# Nanobody interface with a DUF4404 family protein

The target is a DUF4404 family protein from Pseudomonadota.

Target sequence: MLQPAEIQQRFSQIQQTVNQAEEVTRNDQGAPSDIRDCIQKIAHEMPEAQRVMQSNDQSNIIECIDRLEEMGDEVKRMCRTSQPSPQVASVVTRVHDVLSELKHQLH

Starting nanobody, numbered sequentially along the chain: QVQLVESGGGLVQAGGSLRLSCAASGSVSSTSSMGWYRQAPGKQRELVAAISSSGGTLYADSVKGRFTISRDNAKNTVYLQMNSLKPGDTAVYYCNLWQWSGGRFGDYWGQGTQVTVSS

Here is the predicted structure of the unmutated complex.
């Protein structure tokens, strides 16, 4: 299991990646609504997720990242069906990848 | 399955107020989040406000200070108090619920309620 400081650093990277994705999807007039909405929902979950990541409750931390990674899977699936711009596809893939990376490190 | 029923839309003059309600029924999870989106003719759907099961809120910049989202967890009902309404707030407002149930992400939408703000 990662040490608490490592979890915090990796989650901070996730927060920055989600913020970037939110910016890109908001500014891209052609971004599919479902993708933009799903990214905003992930961003909405970040404050509570941050509190959970700062806890000493390992099972809750794992459950939290599993839920976030499922949202990452969903938004990446949307890219396959809606075929957004390369810029949107790139940030969605990045969000999925950083969530998947932390999930694997915690399992 | 989750079903969402909106109410409270209508016609109102600029500067007026409306309160939207959305009741969720069915298999609503304790981890659910609820929110309001809106879509004006010819525009993309946009988030207006969201609230988590723990009470954390998010607002679009265009509505901050004017709109307030709240939630009654016992009734699985979300409310949007809309004050100081402007013609630019005219849209169909959709209730949305997203949750994890049985390890699956679920994303449910209501039918929408029309809000029209006349000048």
């Amino acid at each position: 299991m990662l040490q608490p400081a490592e979890i915090q650093q990796r989650f901070s990277q996730i927060q920055q990646t989600v913020n970037q994705a939110e910016e890109v999807t908001r500014n891209d007039q052609g971004a599919p609504s479902d993708i933009r909405d799903c990214i905003q929902k992930i961003a909405h979950e970040m404050p509570e997720a941050q509190r959970v990541m700062q806890s000493n409750d390992q099972s809750n931390i794992i459950e939290c990242i599993d839920r976030l990674e499922e949202m990452g899977d969903e938004v990446k699936r949307m890219c396959r069906t809606s075929q957004p711009s390369p810029q949107v596809a790139s940030v969605v893939t990045r969000v999925h990848d950083v969530l998947s990376e932390l999930k694997h490190q915690l399992h | 399955q989750v079903q969402l029923v909106e109410s409270g839309g209508g016609l109102v003059q600029a500067g007026g107020s409306l309160r939207l309600s959305c009741a969720a029924s069915g298999s609503v999870s304790s981890t659910s989040s609820m929110g309001w989106y809106r879509q004006a003719p010819g525009k993309q759907r946009e988030l207006v406000a969201a609230i988590s099961s723990s009470g954390g809120t998010l607002y679009a910049d265009s509505v901050k200070g004017r709109f307030t989202i709240s939630r009654d967890n016992a009734k699985n009902t979300v409310y949007l108090q809309m004050n100081s309404l402007k013609p630019g707030d005219t849209a169909v407002y959709y209730c949305n619920l997203w949750q994890w149930s049985g390890g699956r992400f679920g994303d449910y939408w209501g039918q929408g309620t029309q809000v029209t703000v006349s000048s």

All structures and binding outcomes here come from computed models of the complex, not from measurements.

## CDR2 and CDR3 against the target helices

The first mutant is S52G+W100F. In the binder's CDR2, Ser52 only grazes target His44, while Trp100 in CDR3 lies against target Glu45, Arg67 and Met71 and hydrogen-bonds to the Arg67 backbone. What the pair does to predicted binding is leave it about as is, so the starting sequence remains the working design. Gly52 is just as peripheral, and Phe100 rests on target Arg67, Glu70 and Met71, suggesting that a smaller ring can serve here without the hydrogen bond.

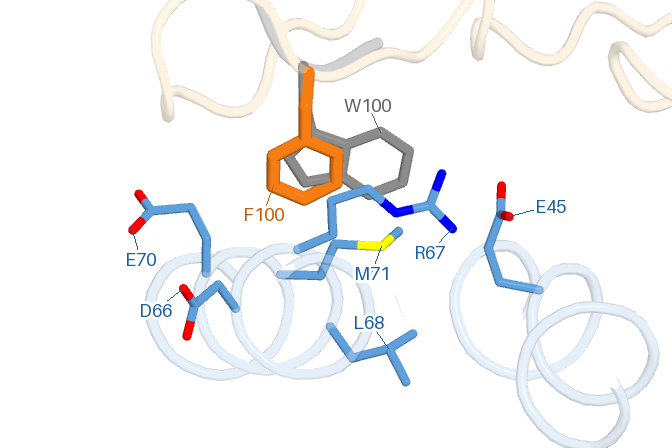
W100F, with the old side chain in gray, the new one in orange and target residues, including Arg67, Glu70 and Met71, in blue. In every panel, a dashed line is a polar contact in that particular model; a bond that most other predictions lack is treated as absent in the text.

S54L changes a CDR2 serine that brushes target Glu48 and Arg51. After S54L, the binder is predicted to hold the target more tightly, and the change joins the working design. Leu54 packs against target Glu48, probably covering the nonpolar stem of that side chain, and binder Phe105 gains contact with target Glu70.

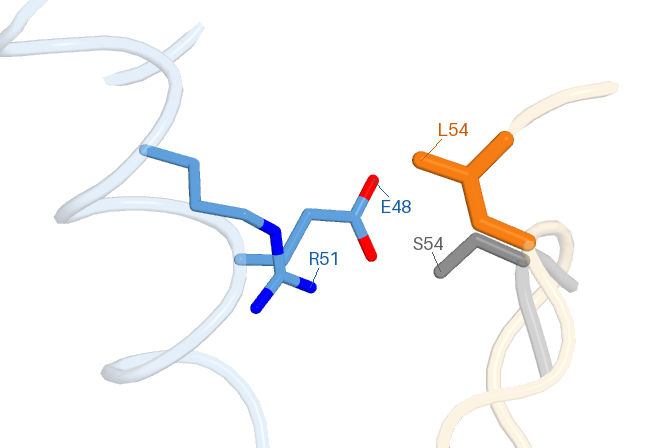
S54L beside target Glu48 and Arg51.

W100R replaces the tryptophan that now touches target Glu45, Arg67, Glu70 and Met71. The bottom line is poorer predicted binding, and the change is dropped. Arg100 forms salt bridges with target Asp66 and Glu70, but these apparently do not repay the lost packing on Glu45 and Met71 in this setting. Binder Phe105 also loses target Glu70.

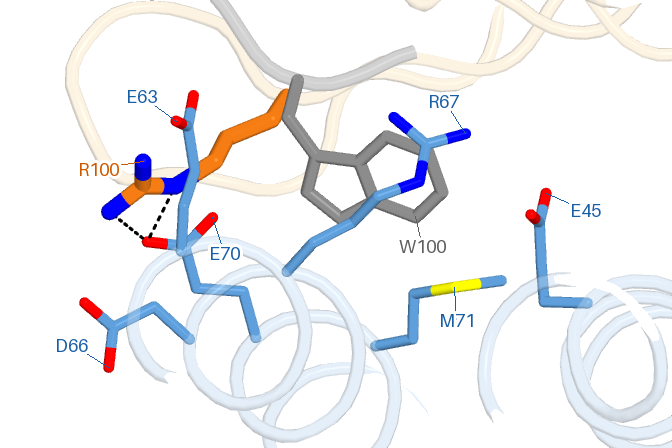
W100R among target Glu45, Asp66, Arg67, Glu70 and Met71.

D107E lengthens the CDR3 aspartate that forms a salt bridge with target Lys41. Relative to the working design, it is predicted to strongly disfavor complex formation and is set aside. The mutant cannot be placed reliably on the target, so its contacts are unknown. Since the charge is unchanged, the likely issue is how far the carboxylate reaches.

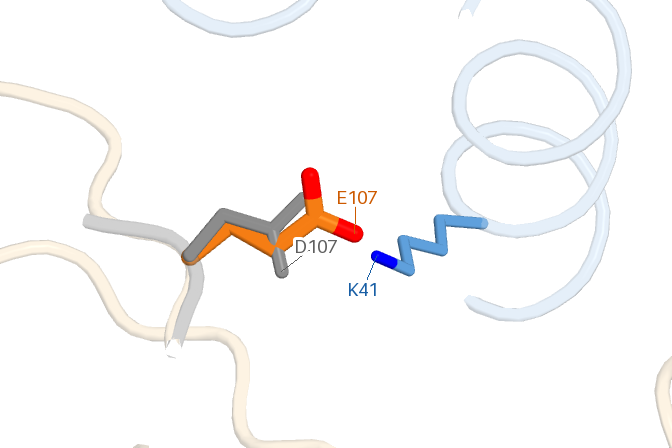
D107E near target Lys41, with the mutant superimposed on the working design's pose.

W100G removes the ring system that spans target Glu45, Arg67, Glu70 and Met71. With glycine in place, predicted binding falls, so tryptophan stays. Gly100 hardly reaches target Glu70, which gains a hydrogen bond from the backbone of binder Gly103 but loses contact with binder Phe105. One new bond probably cannot replace so much packing.

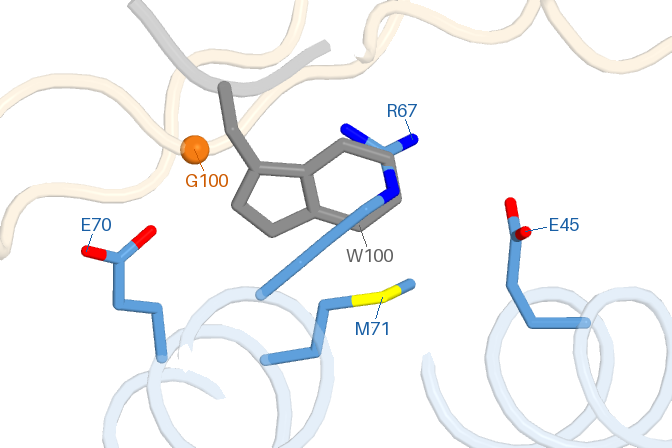
W100G with target Glu45, Arg67, Glu70 and Met71.

## Around target His44 and Glu70

L58S changes a CDR2 leucine that leans on target His44. The prediction marks it as affinity-enhancing, and it is carried forward. Ser58 hydrogen-bonds to that histidine, whose polar ring may suit a small hydroxyl partner better than a hydrocarbon. In the binder's framework, Tyr37 gains a hydrogen bond to the backbone of target Asp37 and Gln44 packs against target Arg36, although binder Phe105 loses target Glu70.

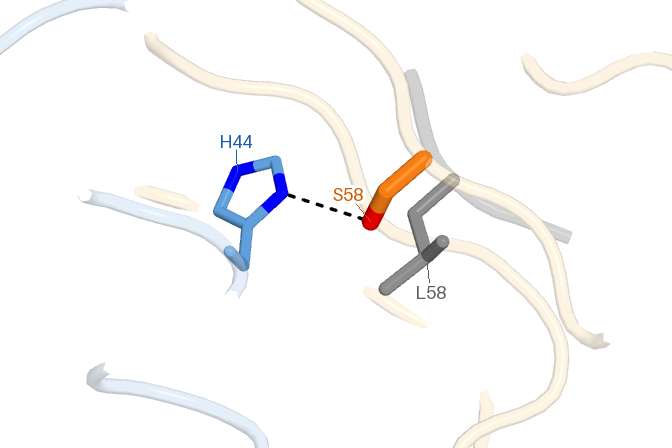
L58S next to target His44.

S52I+W100R alters the serine at the edge of target His44 and the tryptophan on target Glu45, Arg67 and Met71. What the pair does to predicted binding is strengthen it greatly, and both changes enter the working design. Ile52 packs against target Glu45 and Glu48, while Arg100 lies along target Arg67 and forms a salt bridge with Glu70. The binder's framework adds hydrogen bonds to target Arg26, Gln40 and Lys41, though its salt bridge to target Asp34 goes, as does the contact of binder Trp98 with target His44.

W100R alone is unfavorable, so its effect seems to depend on its surroundings. Ile52 may take over the packing on target Glu45 that tryptophan supplied, but binder Ser58 is also new since that mutant.

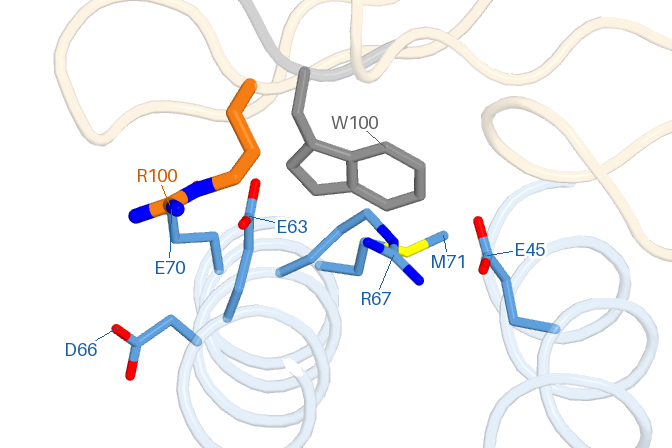
W100R, made together with S52I, near target Glu45, Arg67, Glu70 and Met71.

## Around target Met71 and its neighbors

Y59D+F105H changes a CDR2 tyrosine that skims target His44 and a CDR3 phenylalanine seated on target Met71 and Glu74. Relative to the working design, the pair is predicted to strongly disfavor the complex, and neither change is kept. No dependable pose emerges. A polar ring beside the methionine or an extra negative charge on a binder facing an acidic surface could be responsible, but the two cannot be separated.

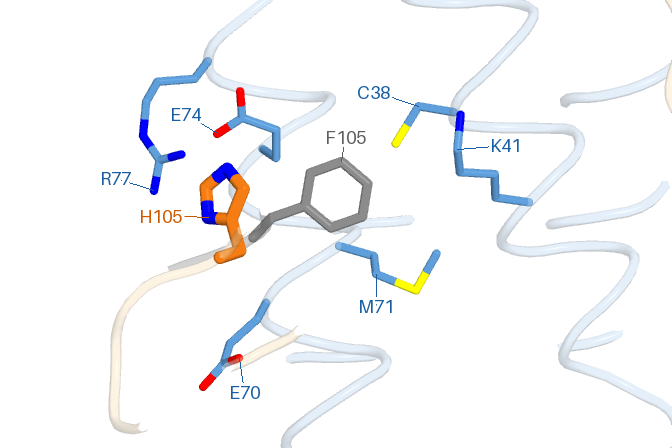
F105H near target Met71 and Glu74, with the mutant overlaid on the working design's pose.

W98R+R100Y changes two CDR3 residues. Trp98 packs against target Lys41 and Met71 and hydrogen-bonds to Glu45, while Arg100 contacts target Arg67 and Glu70. The bottom line is much poorer predicted binding, and the working design stands. Again the binder has no reliable placement. Arginine beside target Lys41 could be repelled, and tyrosine cannot form a salt bridge, so either change may contribute.

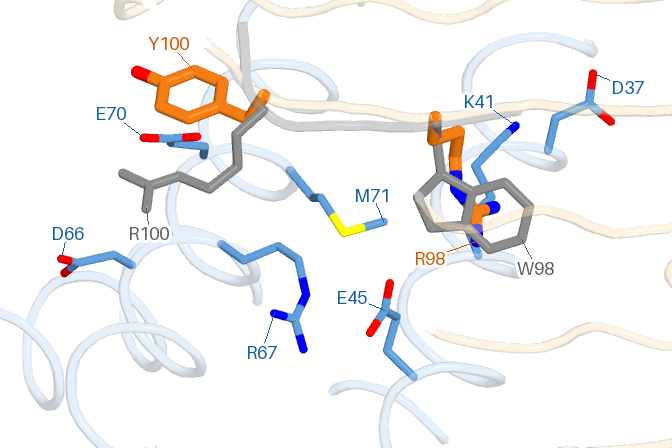
W98R+R100Y overlaid on the working design's pose, near target Lys41, Glu45, Arg67, Glu70 and Met71.

T31L+F105L replaces a CDR1 threonine that scarcely meets target Glu63 and the phenylalanine on target Met71 and Glu74. With both leucines in place, predicted binding rises, and both are kept. Leu31 packs against target Glu63, and Leu105 keeps the phenylalanine's partners, suggesting that a nonpolar side chain suffices there without a ring. Binder Ile52 now also reaches target His44, while binder Ser53 and the Leu54 backbone hydrogen-bond to target Glu48. Neither change can be credited alone.

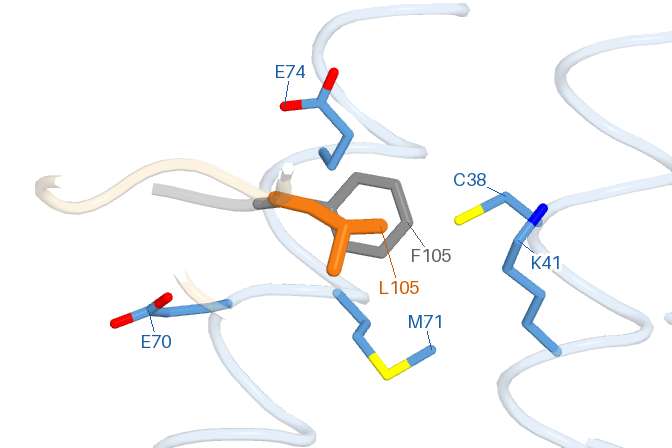
F105L with target residues including Met71 and Glu74.

## The CDR2 face and the target's acidic patches

I52S restores serine where isoleucine covers target His44, Glu45 and Glu48. The prediction marks it as strongly affinity-reducing, so Ile52 stays. Ser52 hydrogen-bonds to target Glu48, and binder Trp98 regains target His44, but the framework loses contacts with target Gln40 and Lys41. This reversion isolates the isoleucine, whose bulk appears to help seat the wider interface.

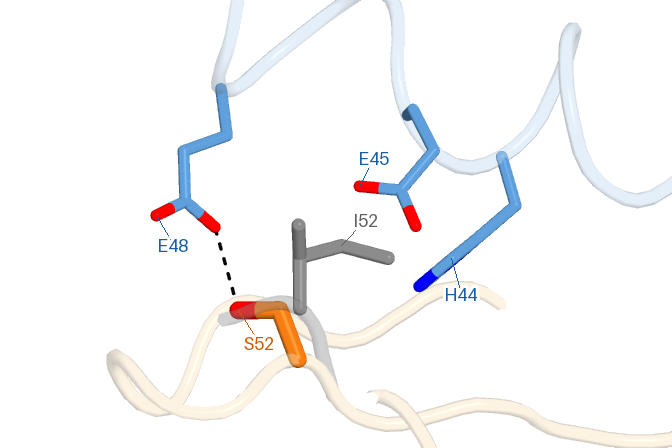
I52S beside target His44, Glu45 and Glu48.

S58Q lengthens the serine that touches and hydrogen-bonds to target His44. What it does to predicted binding is weaken it sharply, and it is discarded. The binder adopts a different pose, with Gln58 against target Val24, Asn27 and Gln87. Glutamine may be too long for the original site, which would fit the preference for serine over leucine.

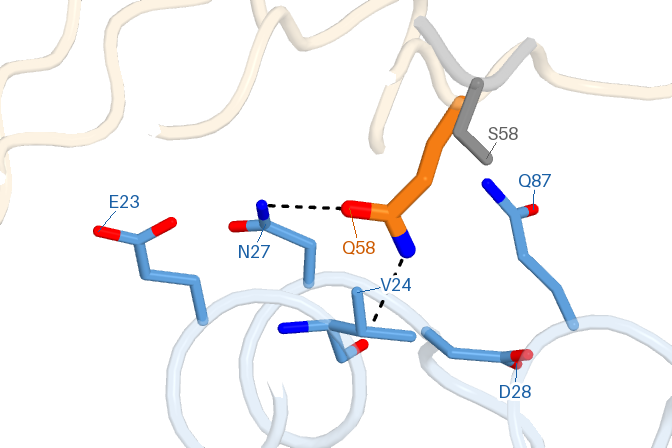
S58Q near target Val24, Asn27 and Gln87, with the previous binder superimposed on the new pose.

R100Y replaces an arginine that now forms salt bridges with target Glu63 and Glu70 and lies along Arg67. After this change, the binder is predicted to hold on far more loosely than the working design, which keeps arginine. Tyr100 packs only against target Glu70, and framework hydrogen bonds to target Gln40, Lys41 and His44 disappear. Loss of the charge pairing probably unsettles the whole arrangement.

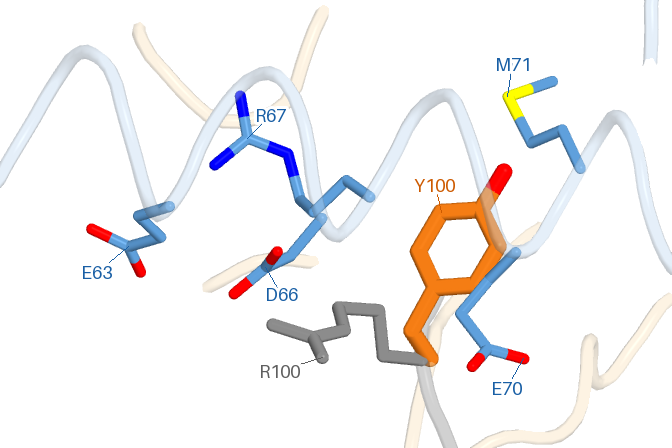
R100Y among target Glu63, Arg67 and Glu70.

I52N puts a polar amide where isoleucine contacts target His44, Glu45 and Glu48. The bottom line is much poorer predicted binding, and the change is not adopted. Asn52 makes only glancing contact with target Glu45 and Arg67. Binder Ser53 and Leu54 lose their hydrogen bonds to target Glu48, as does binder Tyr37 to target Lys41. Similar size is apparently not enough without nonpolar packing.

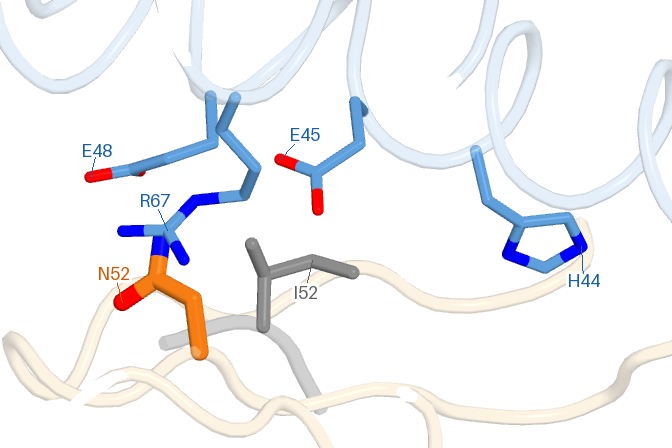
I52N with target His44, Glu45, Glu48 and Arg67.

Y59T shrinks the tyrosine at the fringe of target His44. Relative to the working design, it seems to leave predicted complex formation unaffected, and Tyr59 is retained. Thr59 is equally marginal, although binder Ile52 loses contact with target His44. The ring at position 59 probably contributes little.

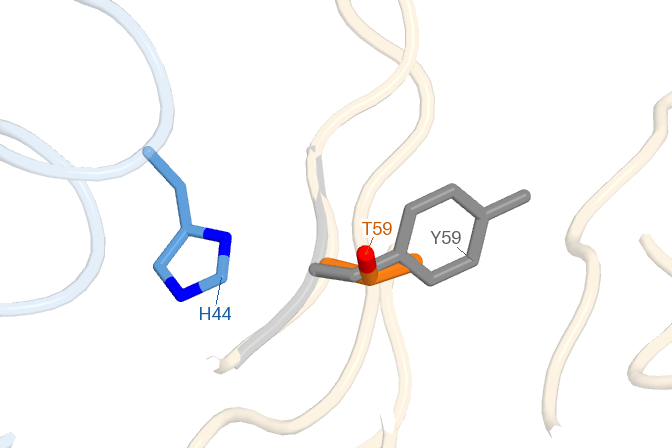
Y59T beside target His44.

R100W returns the starting tryptophan in place of the arginine bridging target Glu63 and Glu70. With tryptophan in place, predicted binding falls steeply, so Arg100 stays. Trp100 now sits on target Lys41, Ile42 and Met71, and binder Ser33, Tyr37 and Arg45 lose hydrogen bonds to target Glu45, Lys41 and Gln40, respectively. The earlier preference has reversed, plausibly because the accumulated changes seat the binder in a way that suits arginine.

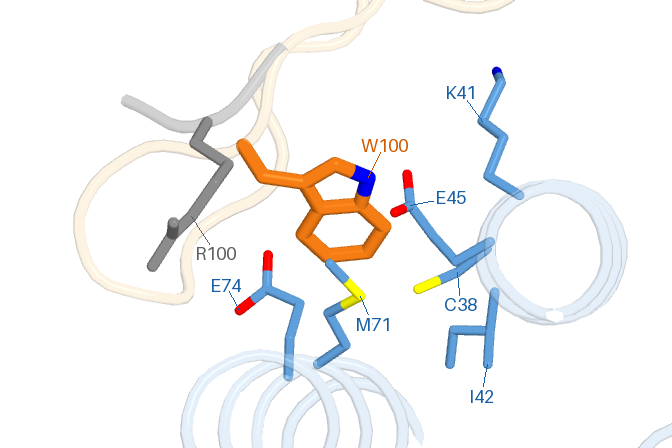
R100W near target Lys41, Ile42 and Met71, with the previous binder overlaid on the new pose.

## The whole interface

The best design carries T31L+S52I+S54L+L58S+W100R+F105L. It is predicted to bind far better than the starting nanobody, and its interface is modelled with confidence.

Final sequence: QVQLVESGGGLVQAGGSLRLSCAASGSVSSLSSMGWYRQAPGKQRELVAAIISLGGTSYADSVKGRFTISRDNAKNTVYLQMNSLKPGDTAVYYCNLWQRSGGRLGDYWGQGTQVTVSS

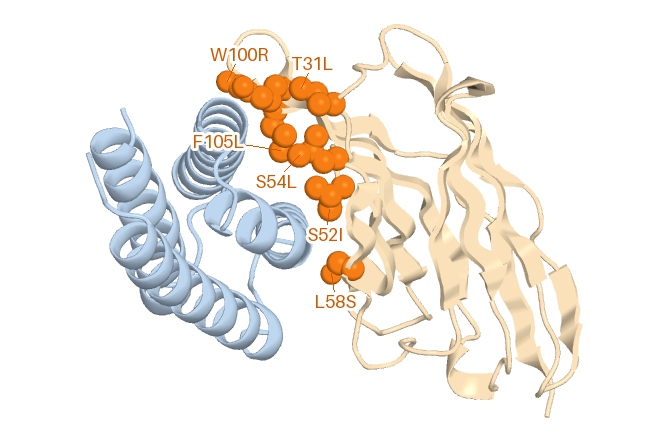
The final complex, with the target in pale blue, the binder in pale orange and side chains that differ from the start as orange spheres.

In CDR2, the predictions favor nonpolar packing supported by hydrogen bonds: isoleucine at 52 across target His44, Glu45 and Glu48, leucine at 54 on target Glu48, and a small hydroxyl at 58 for target His44. Binder Ser53 and the backbone of residues 54 to 56 supply hydrogen bonds to target Glu48.

In CDR3, they favor a short acid at 107 for target Lys41 and, once this CDR2 is present, arginine at 100 for target Glu63 and Glu70. Binder Trp98 and Leu105 on target Met71, and CDR1 Leu31 on target Glu63, also belong to the favored interface, though the evidence for them comes from paired changes. The unchanged framework residues Tyr37, Arg45 and Leu47 line the target helix from Asp37 to His44.

The predictions argue against serine or asparagine at binder position 52, longer side chains at 58 or 107, and glycine at 100. Tyrosine and tryptophan at 100 are also disfavored in the final setting, so that position is best chosen together with CDR2.